User: The target is the transcriptional regulator MraZ from Akkermansiaceae, possibly just one domain of it: MNSVSTVMFTGNVTHKLDPKSRVAIPANWRDAQGAMLWIIETRNEGYPILKCYTKESFEEMVNGVRSYAESRGFEPIQTNQYIGTIIGMSFQAEVSSQGKLLIPKPQRERMRLTDTAAIVGRGTYFEIWEPADFEATKTPEALAKLELDKVFGILS

The starting design is a 64-residue minibinder: SSEREKQLEMQIIILQGLNNLLSDLQSAFAETDDPEIKKTLQSNISKVEKQIDKTIKMIEKLQQ

The two are predicted to dock like this:
């Protein structure tokens, strides 16, 4: 409707994997429903995760990486090589008409997913985690280690 | 303006995330008995509370 509609995935849920290894994406995340997603297998806080983007948010992320690299003085060829690596690490998967996303076997195995997956909104993208790994990021020890001065300095 | 509305929406979402982080920190503070971890968690709680205040002030400015 308005050009201002920023894709924002918020909140988190833990959903069961069905017998075909598909997980339900929250229905209120309308921009993900029926969408082709660009998915990167990566790590967050040392845990293996999937970062899931819409096409538009993936393009914005890539453009942001390019702008950041240029601001740090990287030569264009270095920047293009880095971006090519990111794109090469990605794969595409469709959220079905029933709101289900297949998590491929290599990713399920490396993430140690069995019966459930945590689906975590991060604004313009969402993440998929092994639930025990996600909960480990919220322990007193883990939360005490947050470097909030650094994080909030970036926001300022 | 349309840009102001985009910024306002962004700040509201940031505030929601900060409130969630504060809740997690407060729960962790209550959960642990380790005095050094409690001290560090209290420091992080204070930093999040300060950032919440800044975010609220930004929202108020964008709404004027």
């Amino acid at each position: 409707m308005n050009s201002v509609s920023t894709v924002m995935f918020t909140g988190n849920v833990t959903h069961k994997l069905d017998p075909k290894s598909r997980v339900a994406i929250p229905a209120n995340w309308r921009d993900a429903q029926g969408a082709m997603l660009w998915i990167i297998e990566t790590r967050n806080e040392g845990y293996p995760i999937l970062k899931c983007y819409t096409k538009e948010s993936f393009e914005e992320m890539v453009n942001g990486v390019r702008s950041y690299a240029e601001s740090r003085g990287f030569e264009p060829i270095q920047t293009n090589q880095y971006i090519g690596t990111i794109i090469g690490m990605s794969f595409q998967a469709e959220v079905s008409s029933q709101g289900k996303l297949l998590i491929p076997k290599p990713q399920r195995e490396r993430m140690r997913l069995t019966d459930t997956a945590a689906i975590v909104g991060r604004g313009t993208y969402f993440e998929i985690w092994e639930p025990a790994d996600f909960e480990a990021t919220k322990t007193p020890e883990a939360l005490a280690k947050l470097e909030l001065d650094k994080v909030f300095g970036i926001l300022s | 303006s349309s840009e102001r509305e985009k910024q306002l929406e962004m700040q509201i979402i940031i505030l929601q995330g900060l409130n969630n982080l504060l809740s997690d920190l407060q729960s962790a503070f209550a959960e642990t008995d380790d005095p050094e971890i409690k001290k560090t968690l209290q420091s992080n709680i204070s930093k999040v509370e300060k950032q919440i205040d800044k975010t609220i002030k930004m929202i108020e400015k964008l709404q004027q």

Where does it sit?

Model: Its two helices lie against the target's helical stretch from Lys138 to Leu155, and the first also reaches the loop around target Met8. All structures and outcomes here are model predictions rather than experimental measurements. Each trial is compared with the parent sequence, meaning the best design so far.

User: Binder Ala28, in the first helix, rests on target Pro140. How does Ala28Arg fare against the parent?

Model: It is predicted to fare worse. Arginine hydrogen-bonds to the backbone of target Lys138 and touches Thr139, Pro140 and Leu143. It also brings positive charge near that lysine, which may outweigh the added contacts.

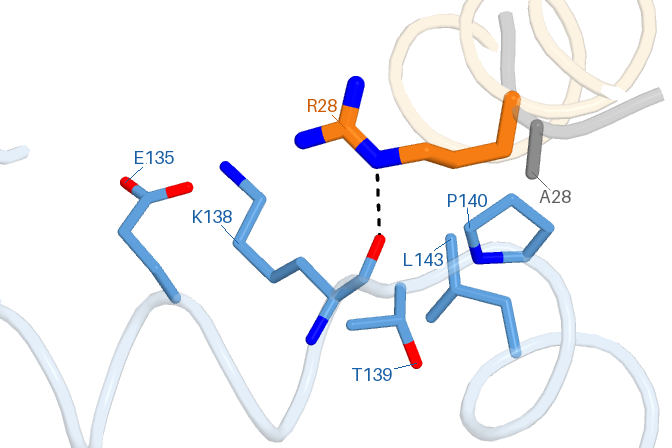
Ala28Arg near target Lys138 and Pro140, with the old side chain gray, the new one orange and target residues blue. Here and below, any dashes link polar atoms that lie close in one sampled model; the text goes by what most predictions agree on, which may be fewer bonds.

User: Binder Ile12 has no steady contact, while Asn44, in the second helix, touches target Leu148 and hydrogen-bonds to the Leu143 backbone. Does Ile12Lys/Asn44His improve binding?

Model: Yes, predicted binding goes up, and both swaps enter the parent sequence. His44 hydrogen-bonds to the backbone of target Leu143, Ala144 and Leu146 and packs against Ala144 and Leu148. Lys12 finds no steady partner, so histidine is the likelier cause, though neither swap is tested alone.

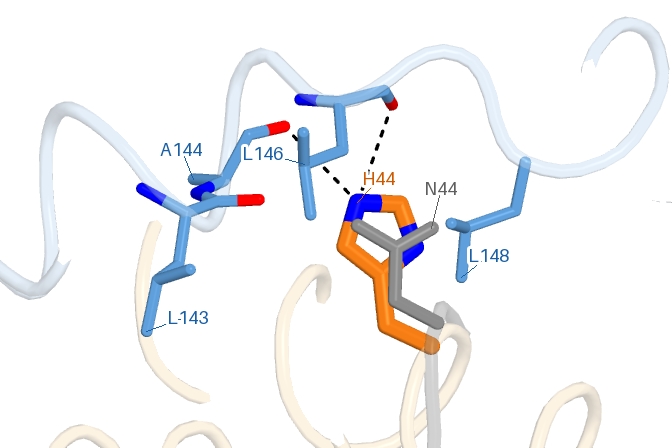
Asn44His beside target Leu143, Ala144, Leu146 and Leu148.

User: Binder Glu31 touches target Pro140, and Lys47 touches Leu148 and forms a salt bridge with Asp149. What happens with Glu31Asn/Lys47Gln?

Model: Binding likely stays put, so the parent stands. Asn31 only grazes the proline, and Gln47 keeps the Leu148 contact without the salt bridge. That charge pair appears dispensable.

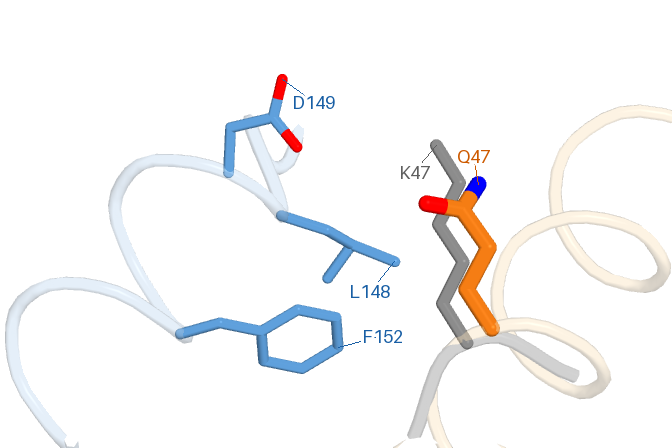
Lys47Gln near target Leu148, Asp149 and Phe152.

User: Binder Ile14 lies against target Leu155. I claim Ile14Val binds better. Do you agree?

Model: I disagree; it is predicted to be about equal and is not kept. Valine still reaches Leu155, so a smaller nonpolar side chain seems sufficient.

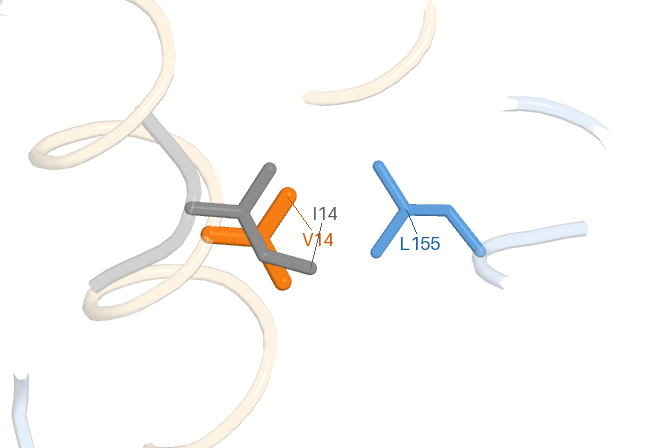
Ile14Val beside target Leu155.

User: Binder Leu18 meets target Phe152. Is Leu18Ile likely to strengthen binding?

Model: No, it is probably neutral, and leucine stays. Isoleucine leans on target Leu155 instead, apparently trading one hydrophobic contact for another.

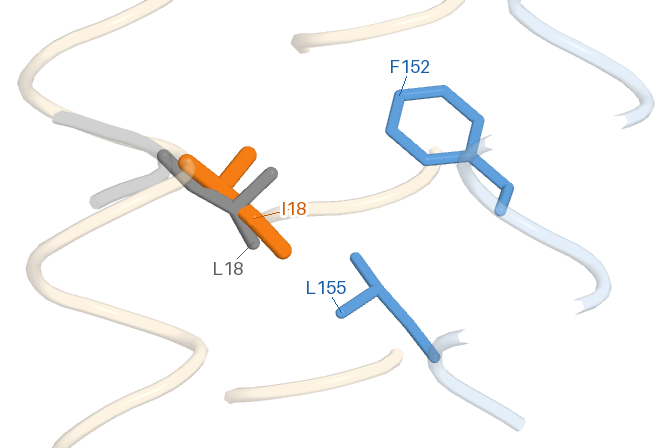
Leu18Ile near target Phe152 and Leu155.

User: Binder Ile13 sits against target Met8 and Gly123, and Asp24 against Lys138. Tell me plainly whether Ile13Ser/Asp24Arg helps or harms.

Model: It harms predicted binding severely and is dropped. Ser13 has no steady contact. Arg24 touches target Leu143 and hydrogen-bonds to the Thr137 backbone, while binder His44 loses its bond to Leu143. Lost nonpolar packing or the reversed charge near Lys138 could be responsible.

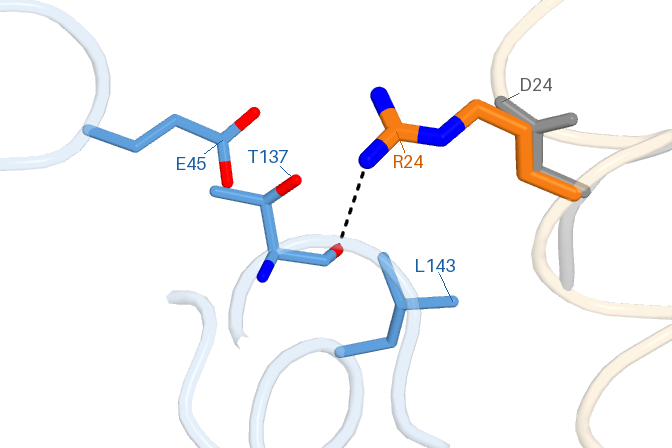
Asp24Arg near target Glu45, Thr137 and Leu143, with the old binder laid onto the new pose.

User: Binder Asp24 touches target Lys138, and Thr32, in the loop between the helices, touches Pro140. How does Asp24Glu/Thr32Tyr compare?

Model: It fares far worse in the prediction. Glu24 only brushes target Lys138 and Leu143. Tyr32 packs against Pro140 and Glu141 and hydrogen-bonds to the latter, but binder Glu31 loses Pro140. The longer side chains may disturb a close fit, though the blame cannot be divided.

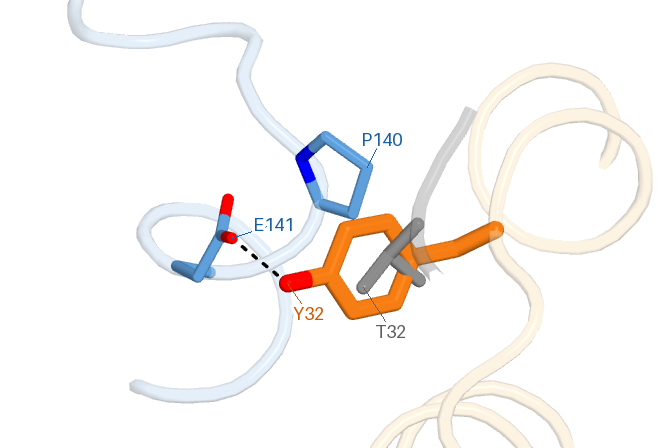
Thr32Tyr beside target Pro140 and Glu141.

User: Binder Leu25 contacts target Leu143, and Ala28 contacts Pro140. Does Leu25Pro/Ala28Ile bind better?

Model: No, it is predicted to bind far worse. The variant cannot be placed reliably on the target, so its contacts are unknown. Proline may disrupt the first helix, and isoleucine may crowd the space alanine fills.

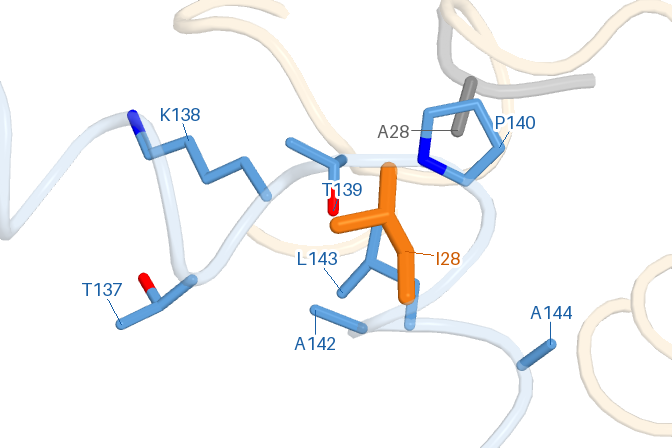
Ala28Ile near target Lys138, Pro140 and Leu143, with the variant laid onto the earlier design's pose.

User: Back at binder Leu18, which meets target Phe152, what happens with Leu18Val?

Model: Binding likely holds level, and the parent is unchanged. Valine scarcely reaches Phe152, while binder Lys6 picks up target Val4. As with isoleucine, the exact nonpolar shape seems to matter little.

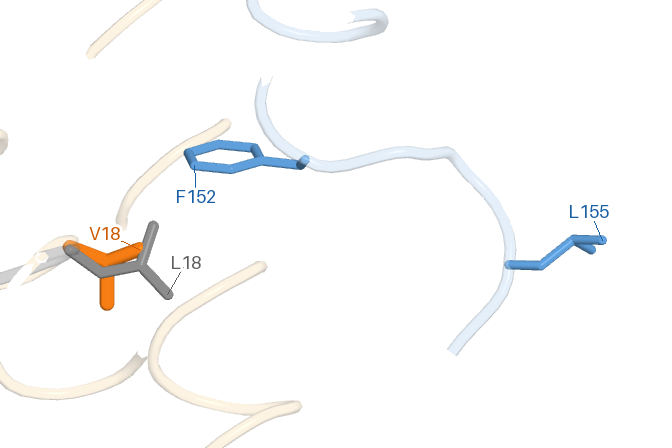
Leu18Val near target Phe152 and Leu155.

User: Binder Ile14 touches target Leu155, and Leu21 lightly brushes Leu143, Leu146 and Leu148. Suppose I say Ile14Leu/Leu21Glu is a better binder.

Model: I disagree; the prediction is worse. Leu14 keeps the Leu155 contact, while Glu21 skims Leu143 and Leu146. A charge among those leucines is the likelier cost, although the swaps are not separated.

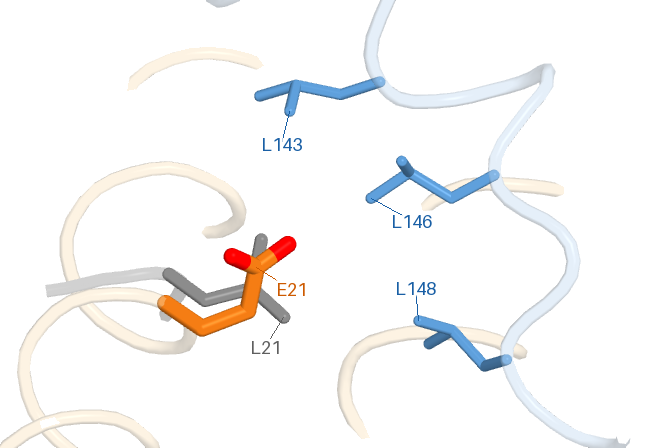
Leu21Glu near target Leu143, Leu146 and Leu148.

User: Binder Leu25 rests on target Leu143. Is Leu25Val likely to tighten binding?

Model: No, it probably makes little difference, so leucine remains. Valine hardly reaches Leu143, and binder Ile13 loses target Gly123. Neither contact seems essential.

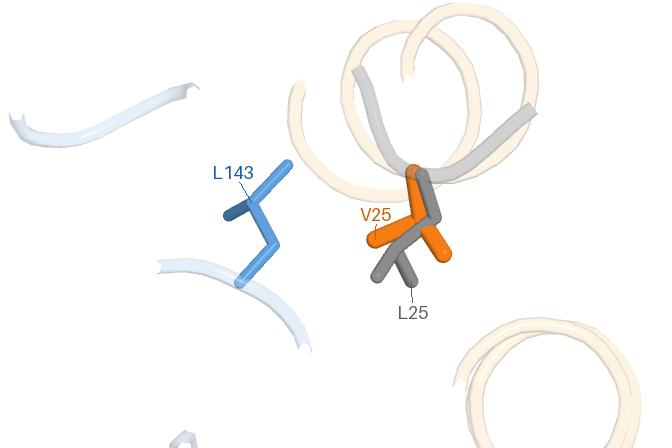
Leu25Val beside target Leu143.

User: Binder Gln16, in the first helix, touches target Thr10. Does Gln16Tyr help or harm?

Model: It helps, by the prediction, and joins the parent sequence. Tyrosine keeps the Thr10 contact and adds a hydrogen bond to the backbone of target Gly11. Its rigid ring probably holds the hydroxyl within reach of that loop.

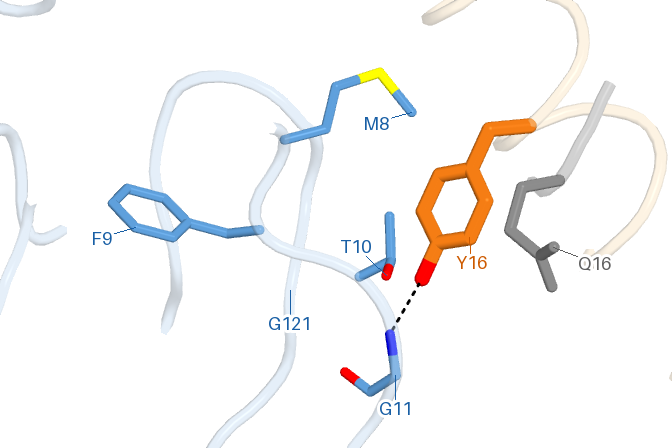
Gln16Tyr beside target Met8, Thr10 and Gly11.

User: Binder Glu5 has no steady target contact. Briefly, how does Glu5Ala fare?

Model: It is predicted to fare about equally and is not adopted. Alanine has no steady partner either, which suggests this position contributes little.

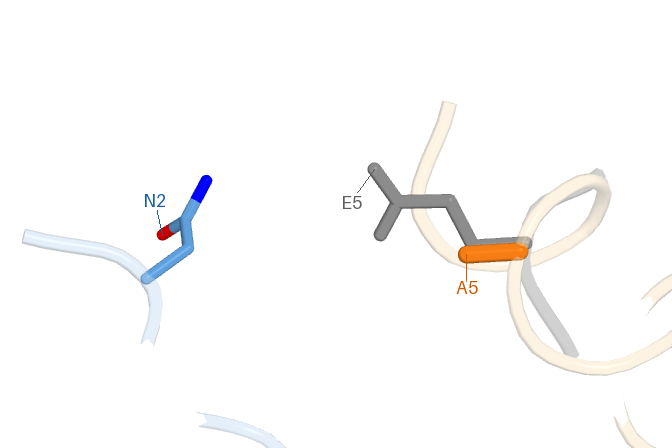
Glu5Ala near target Asn2.

User: Binder Glu9 just grazes target Val4, Ser5 and Thr6. Does Glu9His make it bind better?

Model: Yes, predicted binding rises, and this becomes the parent sequence. Histidine packs against target Thr6 and Met8 and hydrogen-bonds to the Val7 backbone. A ring that both packs and bonds seems to suit this loop better than a flexible acid.

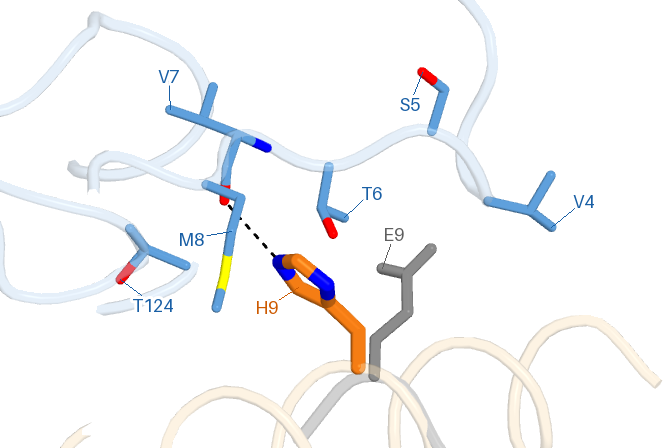
Glu9His beside target Thr6, Val7 and Met8.

User: Binder Glu5 now brushes target Val4, and Ile13 sits against Met8, Gly123 and Thr124. What happens with Glu5Met/Ile13Trp?

Model: Binding likely falls sharply, so the parent stands. Met5 has no steady contact. Trp13 keeps Met8 and Gly123 but not Thr124, and binder His9 loses its packing and backbone bond. Since Glu5Ala appears neutral, I suspect the bulky tryptophan of prying His9 off the loop.

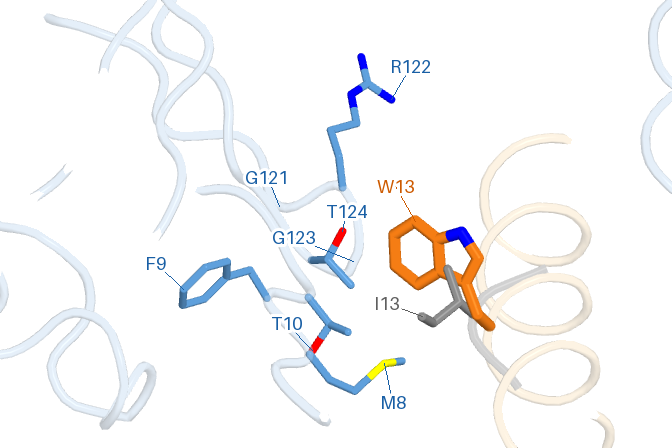
Ile13Trp near target Met8, Gly123 and Thr124.

User: Binder Leu18 still meets target Phe152. I claim Leu18Ile improves this newer parent. Do you agree?

Model: I disagree; predicted binding is again about equal, and leucine stays. Isoleucine only skims target Leu155, and binder Lys47 trades its Asp149 salt bridge for contact with Leu148. Both binder positions look tolerant.

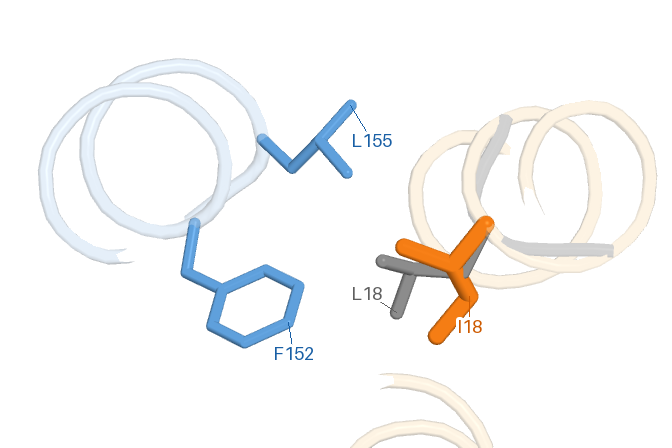
Leu18Ile in the newer parent, near target Phe152 and Leu155.

User: Which design is best overall?

Model: It carries Glu9His/Ile12Lys/Gln16Tyr/Asn44His and is predicted to bind far better than the start, with a confidently modelled interface: SSEREKQLHMQKIILYGLNNLLSDLQSAFAETDDPEIKKTLQSHISKVEKQIDKTIKMIEKLQQ

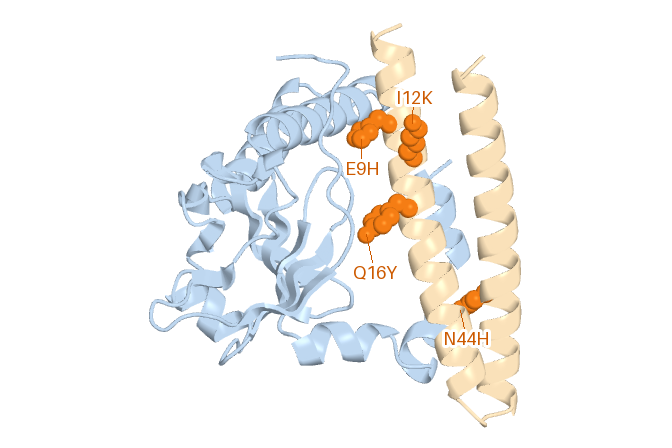
The whole final complex, with the target pale blue, the binder pale orange and side chains that differ from the start as orange spheres.

User: What does this target want from a binder?

Model: The predictions favor polar rings that reach the target's backbone: binder His9 at Val7, Tyr16 at Gly11 and, though never tested alone, His44 at Leu143, Ala144 and Leu146. They also appear to favor a medium-sized nonpolar residue at binder position 13, against target Met8, and a small one at 28, against Pro140.

Binder Ile37, Thr40, Leu41, Val48 and Gln51 cover target Pro140, Ala144 and Phe152, but their preferences are untested. Binder positions 14, 18 and 25 accept valine, and the Lys47 salt bridge looks optional.

The predictions disfavor arginine at binder position 28, near target Lys138. From paired swaps, and so less certainly, they also argue against serine or tryptophan at 13, charge at 21, replacing Asp24, proline at 25, and extra bulk at 28 or 32.